Q: The target is a TIGR01244 family phosphatase from Hyphomonadaceae.

Target sequence: MVHNFRKITDHFYAAPQIEPDEIDVAASEGFAAIIMNRPDGETPDQPATALIKDRADANQLPFVHIPITAPPQMSDVKATLEVLKAHEGEKVLAFCRSGTRSTTLWAYAVALDKAMPVNDILTAAMNGGYDLSPHRPALEALFAL

Starting minibinder: QSESSSSYREKAEEFQTKLTVLSFFIPLYRKKGENESLREKIEKYYDEAKRLFEELESMKDDFSEEEFEFFRRDFERIAEAVKKALQ

This is the structural model for those sequences.
Amino acid sequence: MVHNFRKITDHFYAAPQIEPDEIDVAASEGFAAIIMNRPDGETPDQPATALIKDRADANQLPFVHIPITAPPQMSDVKATLEVLKAHEGEKVLAFCRSGTRSTTLWAYAVALDKAMPVNDILTAAMNGGYDLSPHRPALEALFAL
Amino acid sequence: QSESSSSYREKAEEFQTKLTVLSFFIPLYRKKGENESLREKIEKYYDEAKRLFEELESMKDDFSEEEFEFFRRDFERIAEAVKKALQ
Repeated sequence: MVHNFRKITDHFYAAPQIEPDEIDVAASEGFAAIIMNRPDGETPDQPATALIKDRADANQLPFVHIPITAPPQMSDVKATLEVLKAHEGEKVLAFCRSGTRSTTLWAYAVALDKAMPVNDILTAAMNGGYDLSPHRPALEALFAL
Repeated sequence: QSESSSSYREKAEEFQTKLTVLSFFIPLYRKKGENESLREKIEKYYDEAKRLFEELESMKDDFSEEEFEFFRRDFERIAEAVKKALQ
């Protein structure tokens, strides 16, 4: 695959760090929104957030920055869920350094919404290459809310 | 400031996962009416998070000052939330 957009579900994909040119690819492949879960300046070789946002704006592609440097809070989970709901039936692409934080936030949002059983959430993440099994207790807690 | 995978990054991820799990047990504990089984899980996860934080403190030079301060701030915030929830 030329671009490492990992399918989690038909409507959610996760990726490691995305270069600005890859935003053009995301637009051409029909993604309706971009979520960035990586704080600006986390590593020296990271593209500036502004460059990625400018490229998304040039493609009229909604860009949402939900940076996580610590465990996500409920507000991060709810913000993620809002994006997913705003784009229901469409493809959303989220990225961080490796894609793990992005997939974790997706999993927590879906669990909170009760949109998928926890076992299905873990299976979907694994099919995209993300082992979220250590997060099962958090997913169960969110699902029980 | 390491870019490469190492045992200290794995330890940090374990710590962050424990804090995350713990932080979501608290609202569940309040919703279900305080029950002893969930109280015991909260106490267990808190003890584990504390142990992990102490391990991270012993390796703090492997992290940026800002990154380690986030670990401390988050641990202290969760510890206070646990204290309030179990009182």

A: Every structure and binding outcome here is a computer prediction, not a measurement.

Q: The first candidate is Q16D, in the binder's first helix, where the glutamine grazes target loop residues T69, A70 and P71. Would it be predicted to bind any differently from the starting design, our reference?

A: Yes, more weakly, and the model cannot place it confidently. Aspartate is shorter and charged, which may suit this largely nonpolar loop poorly.

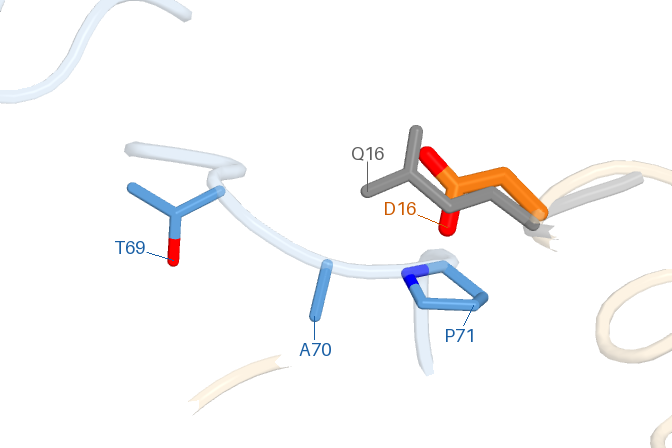
Q16D overlaid on the reference pose near target T69, A70 and P71, with the old side chain gray, the new one orange and target residues blue. Here and below, any dashes link polar atoms that lie close in one sampled model; the text follows the consensus of the predictions, so the two can differ.

Q: Binder K31, in the same helix, lies against target L145 and hydrogen-bonds to its backbone. Judge K31Y: does predicted binding drop?

A: Yes, it drops, and no reliable pose emerges. A rigid tyrosine probably cannot reproduce the hydrogen bond made by lysine's flexible, charged tip.

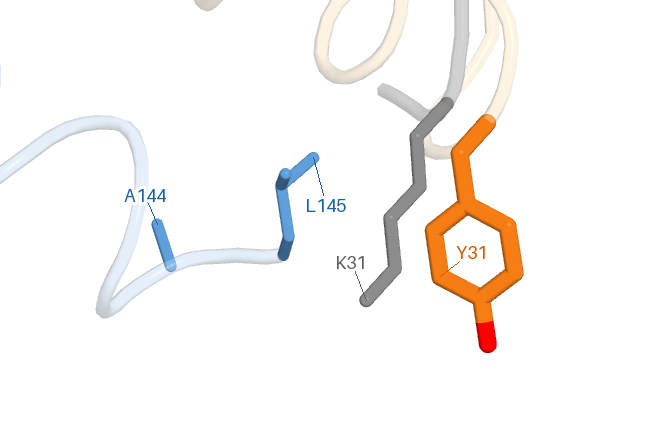
K31Y beside target A144 and L145.

Q: Binder R9 sits near another positive charge, target R97. Does R9N weaken or strengthen predicted binding?

A: Neither; it's steady. The asparagine makes no lasting target contact, so the repulsion it removes seems to have cost little. The starting design remains the reference.

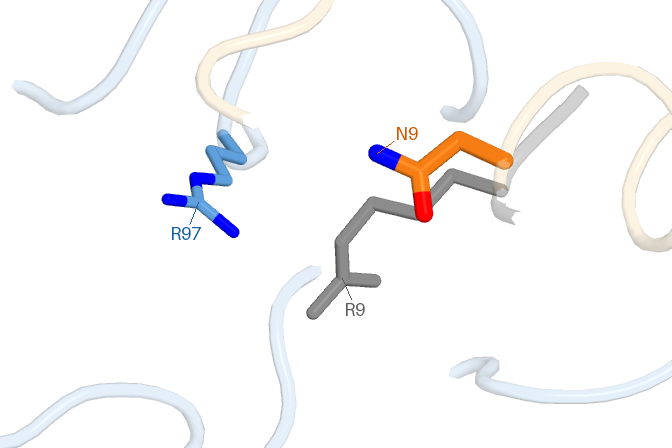
R9N near target R97.

Q: Binder T20 rests against target P72 and Y108. Is predicted binding impaired by T20S?

A: Not at all; it's enhanced, and this becomes the reference. Serine keeps the Y108 contact but leaves P72, while binder K31 gains a hydrogen bond to the backbone of target A144. Shedding a methyl group while keeping the hydroxyl may ease a tight fit.

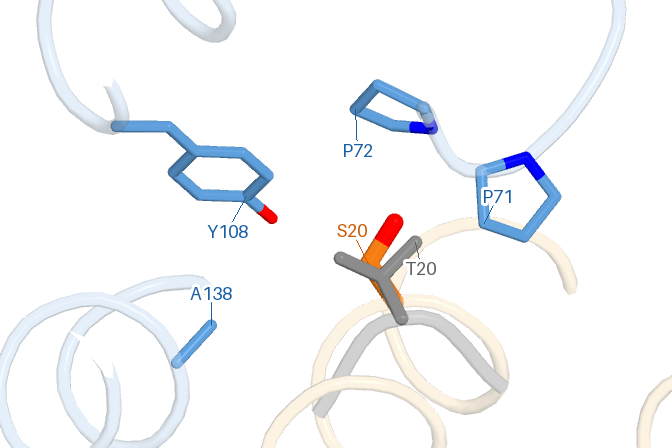
T20S among target P71, P72, Y108 and A138.

Q: Next door, binder V21 meets P137 and A138 on a target helix. Is predicted binding preserved, improved or reduced following V21A?

A: Improved, by a large margin. Alanine only brushes those residues, but Y45 in the binder's second helix now reaches target P137. Binder T17, S20 and D74 lose contacts with target H135, Y108 and A70, respectively. The branched valine may have kept the helices from settling together. The reference now carries T20S and V21A.

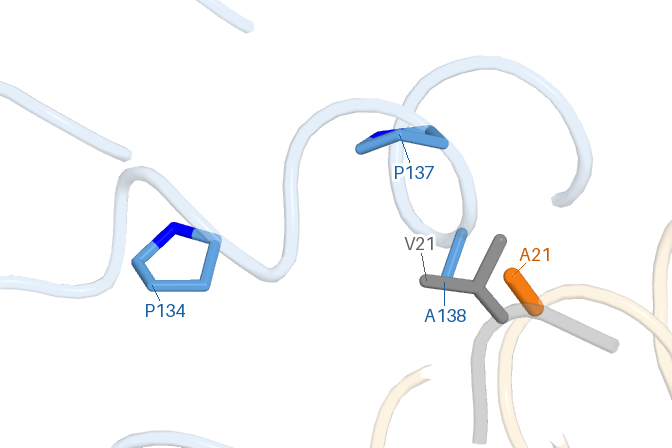
V21A facing target P134, P137 and A138.

Q: Take that binder Y45, lying against target P137. Is the candidate with Y45F predicted to be a worse binder than the reference?

A: No, it binds about the same in the model. Phenylalanine still covers P137, and binder T17 and A21 pick up target H135 and A138. The hydroxyl looks dispensable, but the reference keeps its tyrosine.

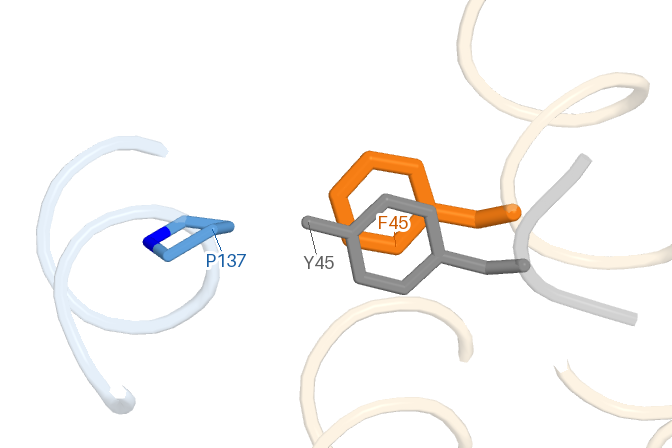
Y45F beside target P137.

Q: Would Y45R, replacing that ring on target P137 with arginine, change predicted binding?

A: Yes, it is much weaker. Arginine still reaches P137 and a few contacts appear elsewhere, though binder P27 loses target L145. A flexible, charged chain is probably a poor substitute for an aromatic face against proline.

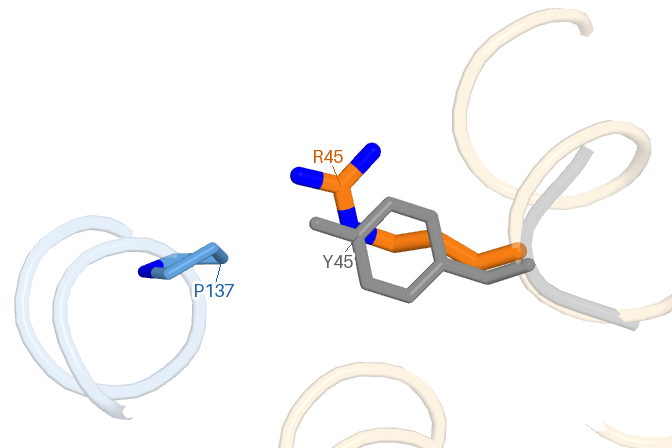
Y45R beside target P137.

Q: Back in the first helix, binder L28 nestles against target A141, A144 and L145. With L28F, does predicted binding drop?

A: Yes, sharply, and the binder's placement becomes uncertain. Both residues are hydrophobic, so shape is the likely issue: the ring may not fit where leucine does.

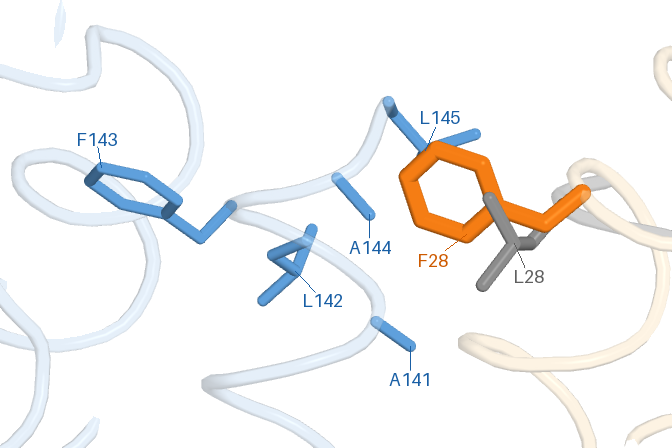
L28F overlaid on the reference pose beside target residues A141 through L145.

Q: The next candidate pairs F25Y with Y45K. Binder F25 contacts target P137 and A141, and Y45 shares P137. Does the pair weaken or strengthen predicted binding?

A: It weakens it greatly. Y25 keeps P137 but loses A141, and K45 hardly reaches P137. Binder P27 leaves target L145, while binder S20 regains target Y108 and binder R9 approaches target R97 again. Both mutations add polarity at a nonpolar patch, a plausible cause, but their effects cannot be separated.

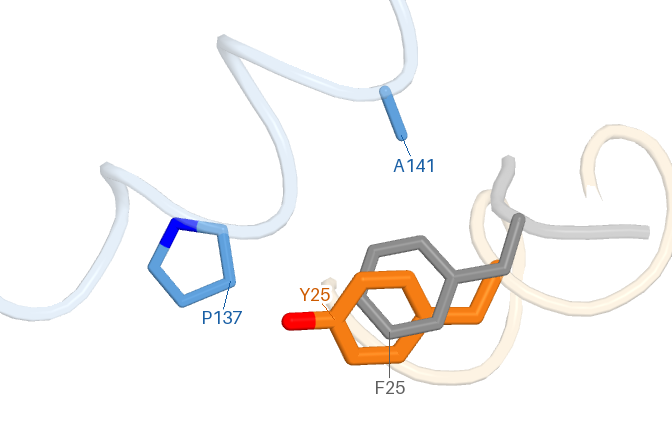
F25Y, from the paired mutation, near target P137 and A141.

Q: Binder F24 sits against target M74, Y108 and L142. Is predicted binding impaired by F24Y?

A: Yes, severely, with no dependable pose. The only addition is a hydroxyl, which may be crowded or left without a hydrogen-bond partner in this hydrophobic site.

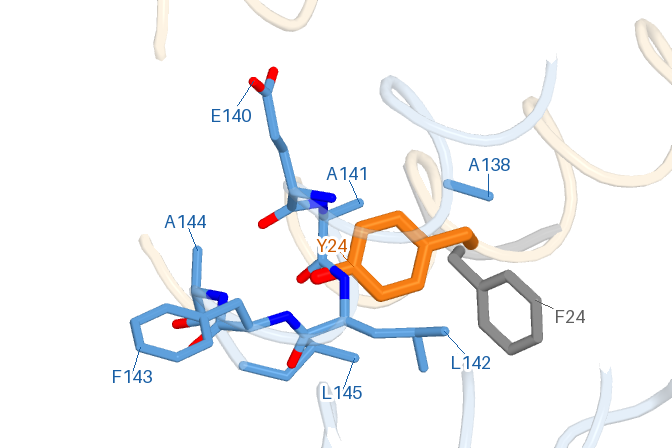
F24Y overlaid on the reference pose near target A138, A141, L142 and L145.

Q: Return to binder L28 and its contacts with target A141, A144 and L145. Is predicted binding preserved, improved or reduced following L28Y?

A: Greatly reduced, and again the model finds no convincing arrangement. Since phenylalanine also fares badly here, the bulky ring is a likelier cause than the hydroxyl.

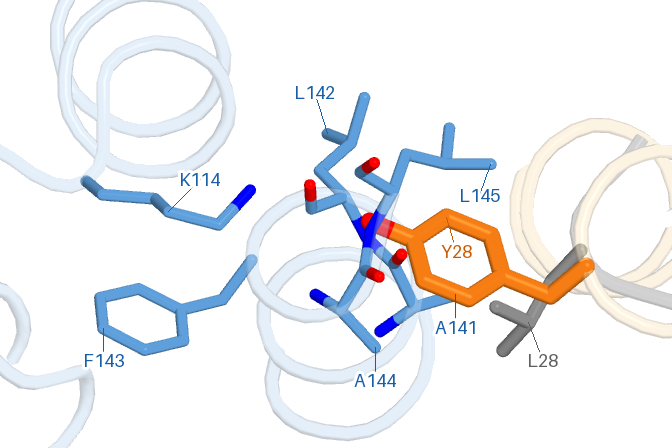
L28Y overlaid on the reference pose near target K114, A141, A144 and L145.

Q: Y45N puts a small amide in place of the binder's ring on target P137. Is this predicted to be a worse binder than the reference?

A: Yes, far worse. Asparagine scarcely touches P137. Binder T17 shifts from target P134 to H135 and binder A21 settles against target P137 and A138, but binder P27 and L28 lose target L145 and A141, respectively. Among the replacements at position 45, only phenylalanine holds up, suggesting that the aromatic ring is what matters.

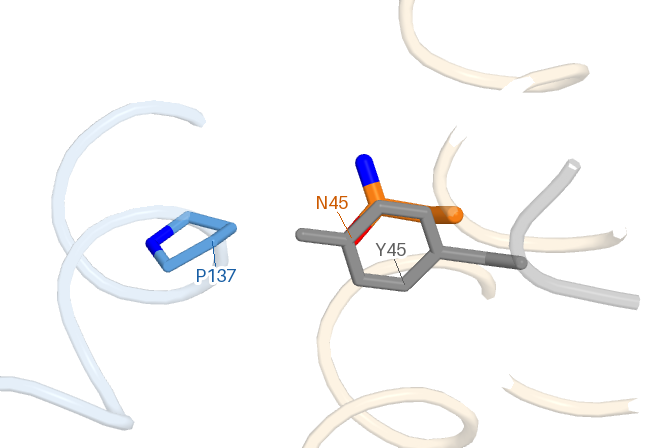
Y45N beside target P137.

Q: F70R and V82A come together in the binder's third helix, where neither old residue has a stable target contact in the reference. Would they change predicted binding?

A: Yes, it is stronger, and both join the reference. Binder R70 reaches target T69, binder A82 makes no lasting target contact, and binder A21 gains target A138. Arginine may suit an exposed edge better than phenylalanine, but neither mutation appears alone, so the credit stays with the pair.

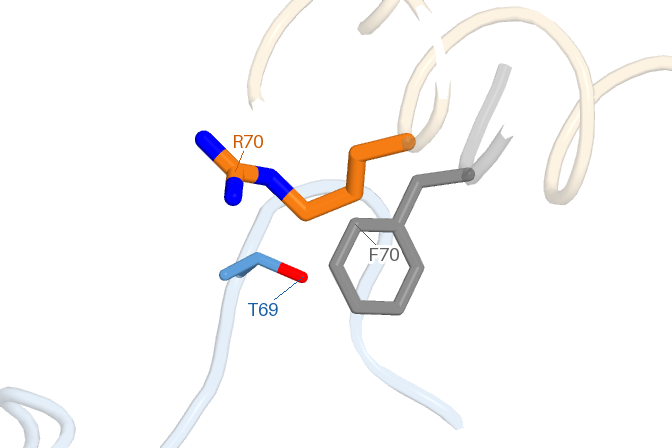
F70R, from the paired mutation, beside target T69.

Q: In this reference, binder S20 hydrogen-bonds to target Y108. Judge S20N: does predicted binding drop?

A: Yes, steeply. Asparagine touches target P71 and Y108, but the hydrogen bond is gone. With serine also ahead of threonine, this spot seems to favor a very small side chain bearing a hydroxyl.

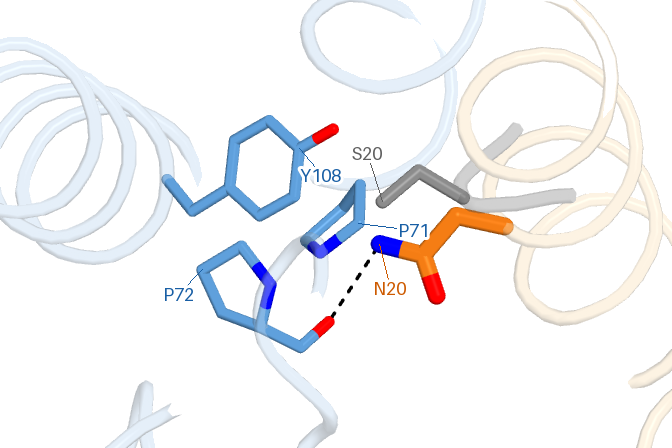
S20N among target P71, P72 and Y108.

Q: Binder L19 only skims target P71. Does L19V weaken or strengthen predicted binding?

A: It weakens it. Valine actually makes firmer contact with P71, so the contacts don't explain the loss. Its lower tendency to form helices could contribute.

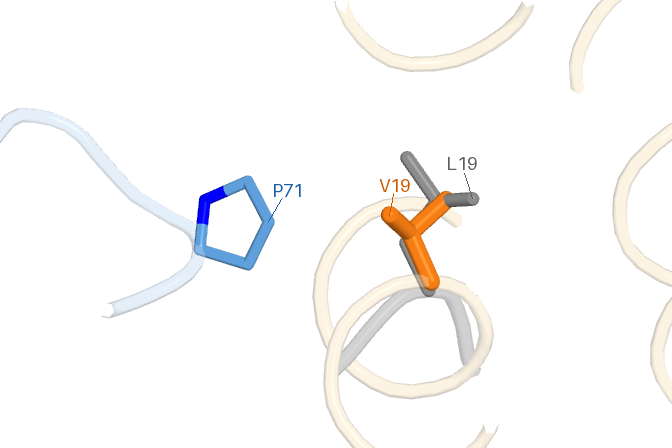
L19V beside target P71.

Q: Binder A21 now lies snugly against target P137 and A138. Is predicted binding impaired by A21M?

A: Yes, heavily, and the pose becomes unreliable. Alanine outperforms both valine and methionine, which suggests there is little room between the helices here.

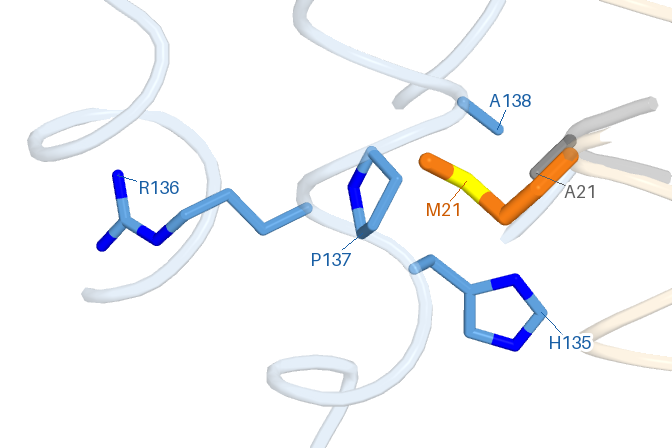
A21M overlaid on the reference pose near target H135, R136, P137 and A138.

Q: Which design comes out best overall?

A: The one carrying T20S, V21A, F70R and V82A. It has a confidently modelled interface and is predicted to bind far better than the starting design.

Final sequence: QSESSSSYREKAEEFQTKLSALSFFIPLYRKKGENESLREKIEKYYDEAKRLFEELESMKDDFSEEEFERFRRDFERIAEAAKKALQ

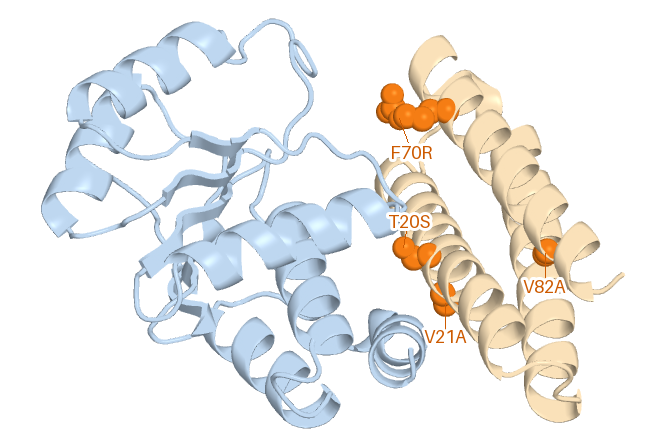
The final complex, with the target pale blue, the binder pale orange and the side chains that differ from the start as orange spheres.

Q: What does this target want from a binder?

A: The predictions favor a helix fitted closely to a mostly nonpolar surface. Binder F24 sits against target M74, Y108 and L142, binder F25 against target P137 and A141, and binder L28 against target A141, A144 and L145. Beside these hydrophobic anchors, small residues do best: serine at binder position 20, hydrogen-bonding to target Y108, and alanine at 21, facing target P137 and A138. Binder position 45 favors an aromatic ring, tyrosine or phenylalanine, on target P137.

At one end of the patch, binder K31 hydrogen-bonds to the backbone of target L145, which binder P27 also touches. At the other, binder Q16 meets target A70 and binder T17 meets target P134 and H135. From the third helix, binder R70, D74 and R77 touch target T69, P71 and Q73, respectively, though none is assessed alone.

The predictions disfavor larger side chains at binder positions 20 and 21, a hydroxyl on F24, aromatic rings at 28, and arginine or asparagine at 45. They also favor keeping Q16 over aspartate, L19 over valine and K31 over tyrosine.